The surface covered by this 69-residue minibinder is a patch of loops and strands, mixing hydrophobic and charged side chains, on a transposase IS204/IS1001/IS1096/IS1165 zinc-finger domain-containing protein from an Acidimicrobiaceae bacterium. Every structure and binding effect described here is computed rather than measured.

Target sequence: MCERLVGLGDVEVLGVDDEAGAPLRVHIRRRAPRPGCVGCGGALWSDGERVVELVDLPVFGRPALLVWHKRRWRCGDCDCAAGTVTEQDPQIAPERERLTTRAGRWATRQSGRGRPHDDIAAELGCSWHPVNVSVLTFPHD

Starting binder: NEFDAAAYLHALAANADRAGERLARGDASGMSESDRRIVRRLKEVKRRERPESRDERVRIVARVIREFQ

The two are predicted to dock like this:
Amino acid sequence: MCERLVGLGDVEVLGVDDEAGAPLRVHIRRRAPRPGCVGCGGALWSDGERVVELVDLPVFGRPALLVWHKRRWRCGDCDCAAGTVTEQDPQIAPERERLTTRAGRWATRQSGRGRPHDDIAAELGCSWHPVNVSVLTFPHD
Amino acid sequence: NEFDAAAYLHALAANADRAGERLARGDASGMSESDRRIVRRLKEVKRRERPESRDERVRIVARVIREFQ
Repeated sequence: MCERLVGLGDVEVLGVDDEAGAPLRVHIRRRAPRPGCVGCGGALWSDGERVVELVDLPVFGRPALLVWHKRRWRCGDCDCAAGTVTEQDPQIAPERERLTTRAGRWATRQSGRGRPHDDIAAELGCSWHPVNVSVLTFPHD
Repeated sequence: NEFDAAAYLHALAANADRAGERLARGDASGMSESDRRIVRRLKEVKRRERPESRDERVRIVARVIREFQ
């Protein structure tokens, strides 16, 4: 149910923080099964979580954040690759970016229609820089 | 988990209600034209269907938002 309404694929909503005067915060976890090691195909072991905040589309004019509880993994059966990997999903957000994929695609369309990036950022409730990075990531529609 | 999804939809509904109260006062700041259309549509549907429970309100929010996707 949630993935169509959030537009971020198959995610579980862990909870929502709806404090007055603050952005709406939606805590999620990805439902996808544990992957195999990309280096050797072997088992991965849980290595905790990394929590990231992503700027998402506003909710009726209120800034919103997607708080993604990313799983971390460690290969236990081989010396391949770096010691740990952190969950990635381009449907949720591009690597190393501050906007969700849906917010970034929306911001890119706004930029392509001539909106200044600082106006776009103000509507999203974030600084100019992550909008600029996101607009360079996506093609214009 | 349907409860987790319901919590999100409840938050959307609450924020739509707050937006509707702002619009009734003439304050559209921060709302796009699309946001205003969704809020107005939600008011229309609630007026017609007269929901009495959280579940009914949640179903209305989900249905209306889907119309605009």

Substitutions are always in the binder. Each mutant is built on and compared with the current lead, initially the starting binder.

## Mutant 1

Would N15T+D35E be a stronger or a weaker candidate for binding?

Prediction: Weaker, it seems. In the binder's first helix, Asn15 hydrogen-bonds to the target's Asp18 and Arg62. The shorter threonine keeps the Arg62 bond and adds packing, but loses Asp18. In the second helix, Glu35 gains a salt bridge to target Arg4 and a hydrogen bond to the backbone of target Phe60. The pose also shifts, so the lost bond is only one possible cause.

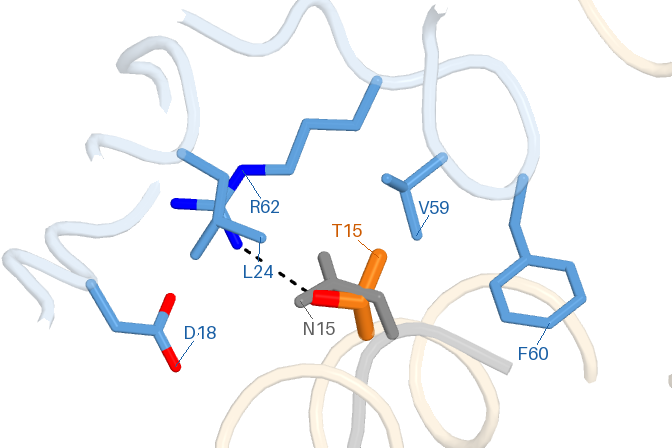
N15T near target Asp18, Val59, Phe60 and Arg62, with the old side chain gray, the new one orange and target residues blue. Only one of the repeated predictions is pictured each time, with dashes for its possible hydrogen bonds; the text counts only contacts that most of the models share.

## Mutant 2

What is the expected binding outcome of N15H?

Prediction: Probably greatly diminished binding. No reliable binding arrangement emerges. Histidine can form hydrogen bonds, but its ring presumably cannot reproduce the fit of asparagine's small amide between target Asp18 and Arg62.

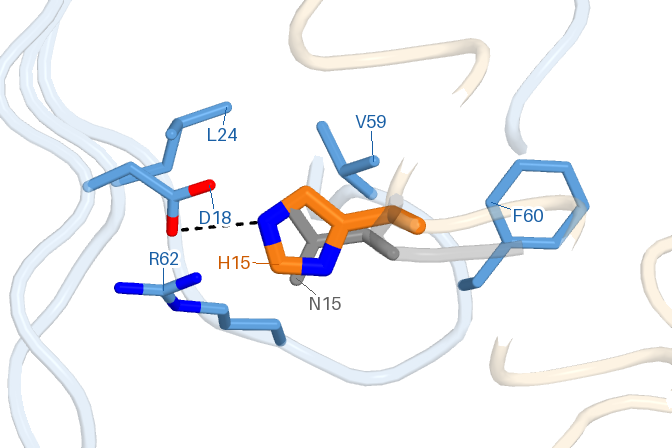
N15H near target Asp18, Val59, Phe60 and Arg62.

## Mutant 3

After M31L+I65F, is the binder predicted to bind more or less avidly?

Prediction: More avidly, it seems. Met31, in a binder loop, only grazes target Phe60 and Gly61, while Ile65, in the third helix, grazes target Leu5. Both replacements rest against Phe60, plausibly burying its ring better, though their contributions cannot be separated. This mutant becomes the current lead.

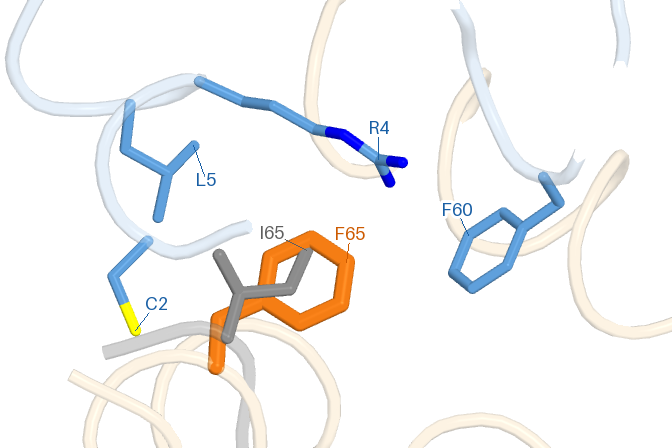
I65F near target Cys2, Arg4, Leu5 and Phe60.

## Mutant 4

Is Y8Q+A16K predicted to bind worse than the current lead?

Prediction: Yes, far worse. In the lead's first helix, Tyr8 lies against target Arg4, Leu5 and Val26 and hydrogen-bonds to Arg102, while Ala16 touches target Phe60. The mutant cannot be placed with confidence. Losing the aromatic ring or putting a long, charged lysine beside Phe60 could each be responsible.

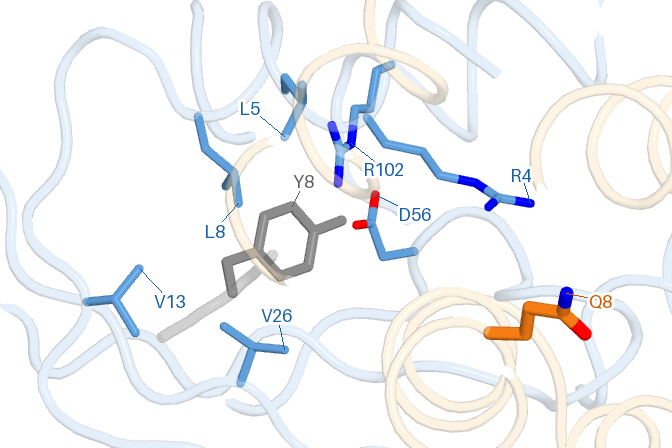
Y8Q, overlaid on the earlier pose, near target Arg4, Leu5, Val26 and Arg102.

## Mutant 5

Would N15M+D35F be a stronger or a weaker candidate for binding?

Prediction: Much weaker, it seems, with no dependable pose. Methionine cannot replace Asn15's hydrogen bonds to target Asp18 and Arg62. Phenylalanine cannot form the salt bridge that Asp35 makes with target Arg4 in this lead. Either loss of polar pairing may matter.

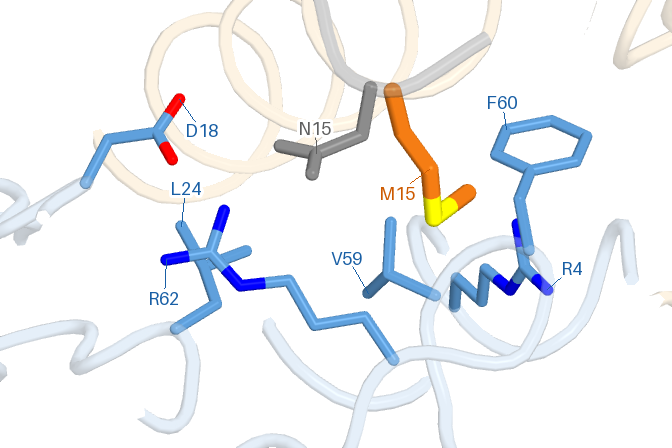
N15M, overlaid on the earlier pose, near target Asp18, Val59, Phe60 and Arg62.

## Mutant 6

What is the expected binding outcome of D4Q?

Prediction: Probably unchanged binding. Asp4, in the binder's opening loop, forms a salt bridge with target Arg31 and a hydrogen bond to the Val13 backbone, but also sits near the like-charged Glu12. Glutamine makes no lasting contact. Losing attraction and repulsion together may roughly balance out, and the lead stays.

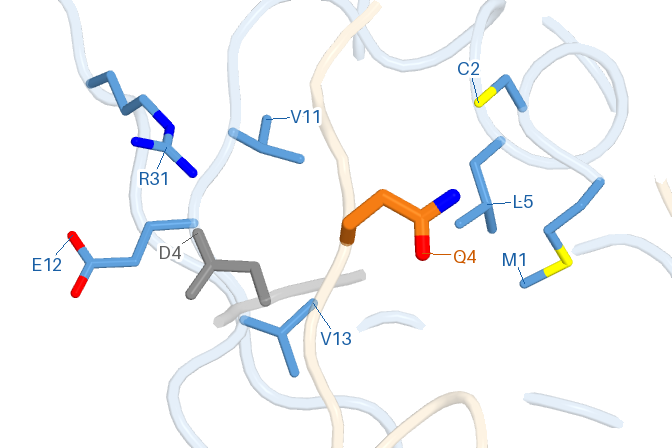
D4Q near target Glu12, Val13 and Arg31.

## Mutant 7

After D4M, is the binder predicted to bind more or less avidly?

Prediction: Apparently neither; binding looks unchanged. Methionine also gives up Asp4's contacts, and binder Tyr8 loses touch with target Arg4. With polar and hydrophobic replacements both tolerated, position 4 appears to contribute little overall. Asp4 is retained.

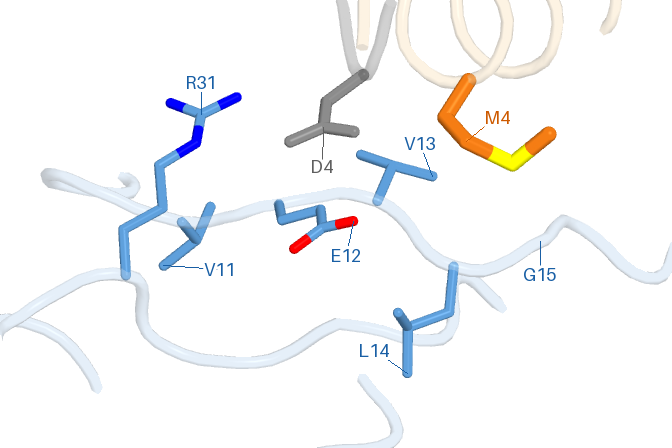
D4M near target Glu12, Val13 and Arg31.

## Mutant 8

Is A16D+F68I predicted to bind worse than the current lead?

Prediction: Yes, far worse, and its placement is uncertain. Ala16 sits against target Phe60, where a carboxylate, like the earlier lysine, may be costly to bury. Phe68, in the third helix, has no persistent target contact here, but could support the binder's fold, so the blame remains unassigned.

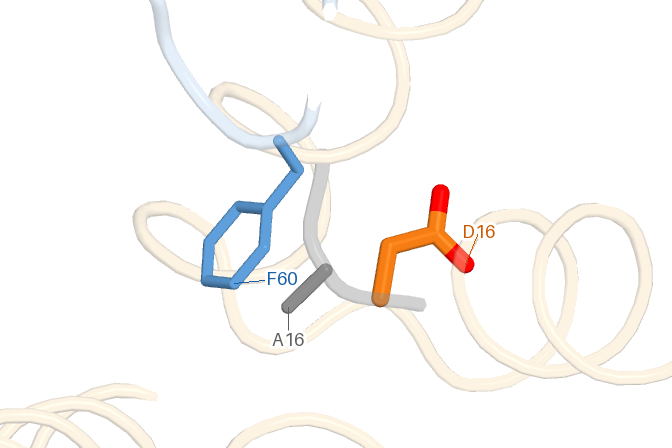
A16D, overlaid on the earlier pose, near target Phe60.

## Mutant 9

Would A5S be a stronger or a weaker candidate for binding?

Prediction: Stronger, it seems. Ala5 has no stable contact in the lead, whereas serine nestles against target Val13. Binder Phe3 gains packing with target Leu5 and Leu8 and a backbone hydrogen bond to Leu5, while binder Asp4 leaves Val13 and the repelling Glu12. The benefit may therefore come from resettling the opening loop. This mutant becomes the current lead.

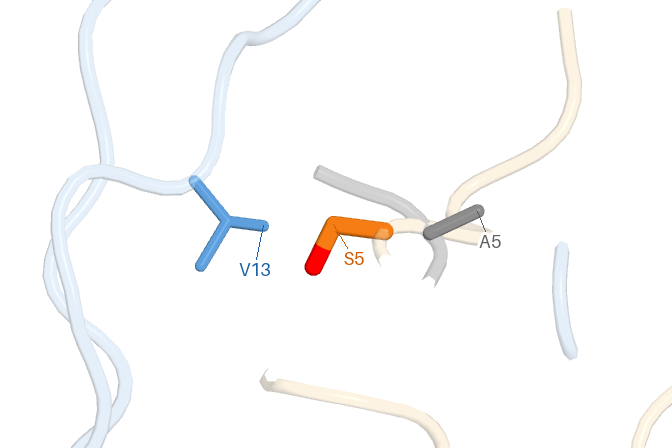
A5S near target Val13.

## Mutant 10

What is the expected binding outcome of N15K+A19L?

Prediction: Probably greatly diminished binding, as no convincing complex forms. Lysine could attract target Asp18, but would bring a positive charge near Arg62, where Asn15 bonds to both. Leucine may also crowd target Phe60, which Ala19 already touches from the first helix.

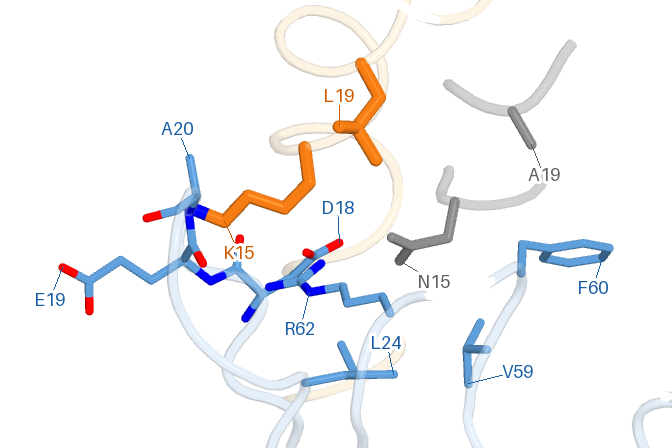
N15K and A19L, overlaid on the earlier pose, near target Asp18, Phe60 and Arg62.

## Mutant 11

After F3Y+F65Q, is the binder predicted to bind more or less avidly?

Prediction: Less avidly, it seems. Phe3 sits among hydrophobic target residues, including Leu5, Leu8, Val13 and Val26, but tyrosine finds no steady hold. Phe65 covers target Leu5 and Phe60, whereas glutamine only brushes Arg4 and Phe60. The pose shifts, and binder Tyr8 loses its bond to target Arg102. Both substitutions add polarity at greasy sites, a likely but unseparated cost.

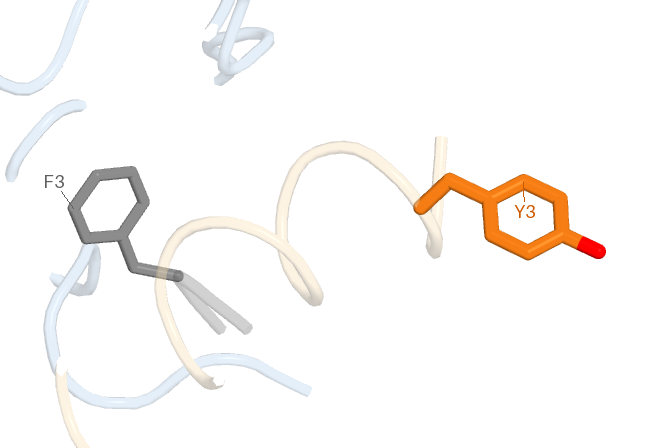
F3Y, with the old binder overlaid on the new pose and no target residue close enough to draw.

## Mutant 12

Is L31S predicted to bind worse than the current lead?

Prediction: Yes, worse. Leu31 leans on target Phe60, and the small, polar serine loses that contact. A new hydrogen bond from binder Arg22 to the Phe60 backbone apparently does not compensate. This single substitution supports a role for hydrophobic bulk at position 31.

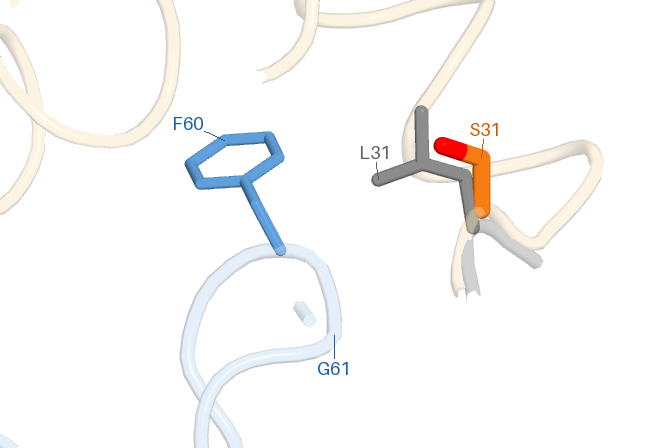
L31S near target Phe60 and Gly61.

## Mutant 13

Would S34D be a stronger or a weaker candidate for binding?

Prediction: Neither; it seems equivalent. From the second helix, serine and aspartate alike only skim target Met1 and Cys2, suggesting a tolerant edge position. Binder Phe3 loses its backbone bond to target Leu5, and binder Ile38 loses contact with Cys2, without evident cost. Ser34 stays.

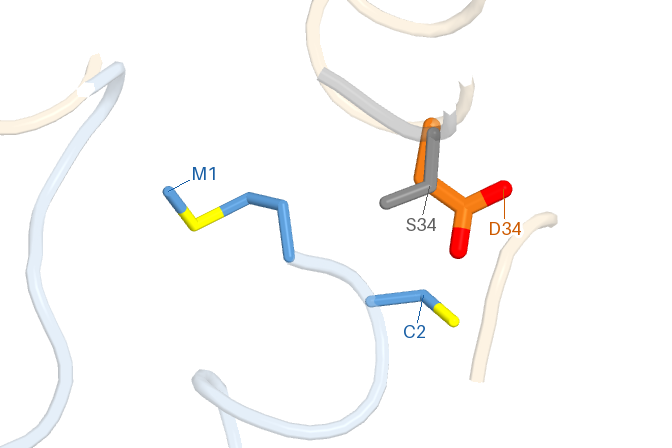
S34D near target Met1 and Cys2.

## Mutant 14

What is the expected binding outcome of N15G+Q69N?

Prediction: Probably greatly diminished binding. Glycine gives up Asn15's bonds to target Asp18 and Arg62, keeps only a faint touch on Phe60 and may loosen the helix. At the binder's last position, both glutamine and asparagine meet the target only lightly. Position 15 is thus the likelier cause, consistent with N15H.

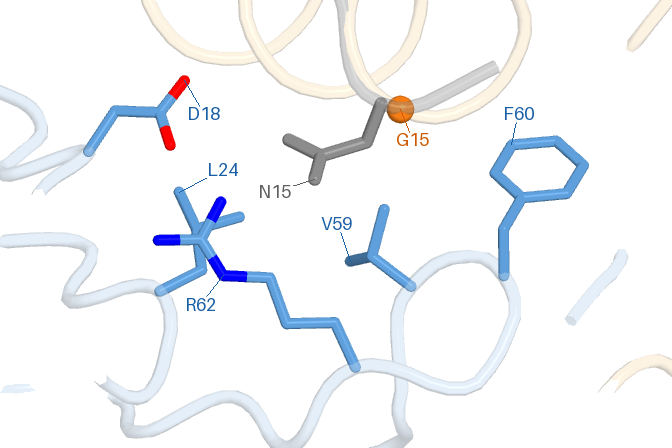
N15G near target Asp18, Val59, Phe60 and Arg62.

## Mutant 15

After D35E+F65L, is the binder predicted to bind more or less avidly?

Prediction: More avidly, it seems. In this lead, Asp35 simply touches target Phe60. The longer glutamate keeps that contact, hydrogen-bonds to the Phe60 backbone and forms a salt bridge with target Arg4. Leu65 retains target Leu5 but releases Phe60. Meanwhile, binder Glu2 engages target Gly7 and Leu8 as binder Phe3 sheds some contacts.

Glu35's reach is a plausible advantage, but it is not isolated, and the same substitution accompanied N15T in a weaker candidate. Both substitutions enter the current lead.

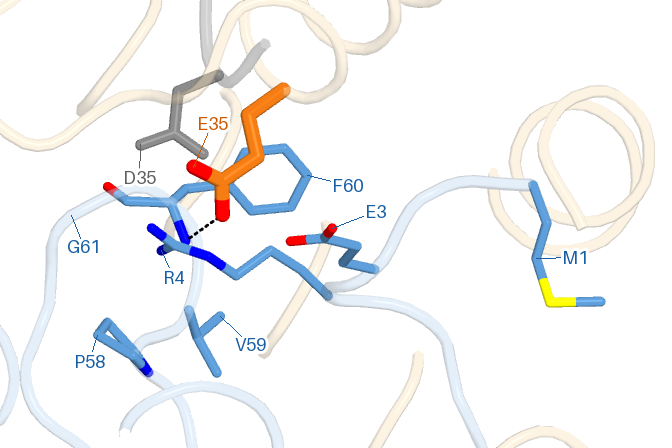
D35E near target Arg4, Val59, Phe60 and Gly61.

## Mutant 16

Is R22L predicted to bind worse than the current lead?

Prediction: Yes, far worse. Arg22 now reaches from the first helix to hydrogen-bond with the backbone of target Phe60. Leucine's side chain cannot donate that bond and makes no sustained contact. Binder Glu2 also loses target Gly7 and Leu8, so the effect may extend beyond one bond.

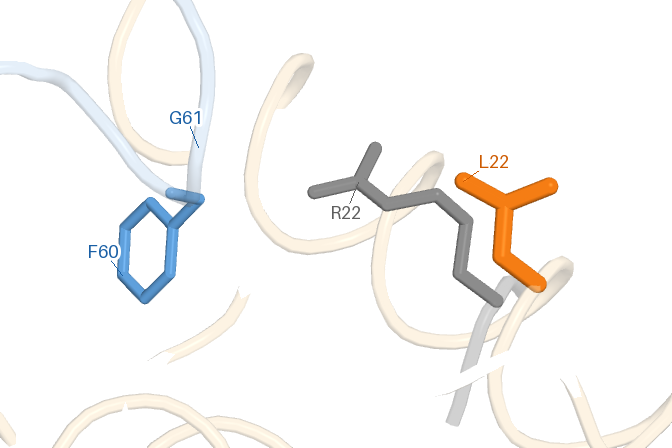
R22L near target Phe60 and Gly61.

## Mutant 17

Would S5V+F68A be a stronger or a weaker candidate for binding?

Prediction: Much weaker, it seems. Valine loses Ser5's contact with target Val13, and alanine loses the backbone hydrogen bond that Phe68 now makes with target Cys2. The pose shifts, and binder Glu2 leaves target Gly7 and Leu8. Branched valine may disturb the opening loop, or removing the ring may reposition the third helix.

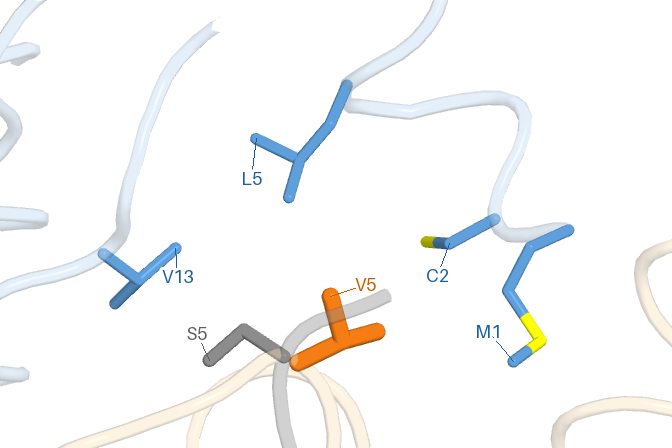
S5V near target Met1, Cys2, Leu5 and Val13.

## What the predictions favor

The best design overall is mutant 15, which carries A5S+M31L+D35E+I65L relative to the start. It is predicted to bind far better than the starting binder, with a confidently modelled interface.

Final binder: NEFDSAAYLHALAANADRAGERLARGDASGLSESERRIVRRLKEVKRRERPESRDERVRIVARVLREFQ

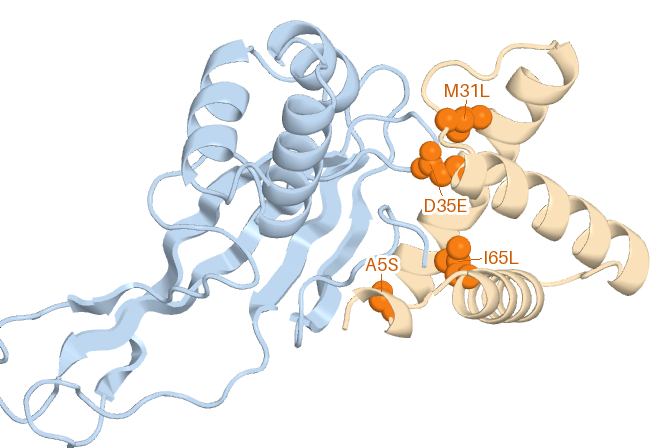
The final complex, with the target pale blue, the binder pale orange and side chains that differ from the start as orange spheres.

The predictions favor surrounding target Phe60 with hydrophobic side chains: a small alanine at binder position 16 and the larger Leu31, Ile38 and Val39. Its backbone takes polar partners, binder Arg22 and Glu35, and the latter also pairs with target Arg4. At binder position 15 they favor asparagine, whose compact amide bridges target Asp18 and Arg62. Every mutant replacing it fares worse, although only histidine is tested alone.

Elsewhere, the favored binder sets Phe3 and Leu65 against target Leu5, Tyr8 against Val26 and a small serine at position 5 against Val13, and it keeps Phe68. Binder positions 4 and 34 tolerate the changes tried.

The clearest things to avoid are replacing binder Asn15, swapping Leu31 for a small polar residue and losing Arg22's hydrogen bond. Paired substitutions also caution, less directly, against charge at position 16, added polarity at positions 3 and 65, and removing the rings at positions 8 and 68.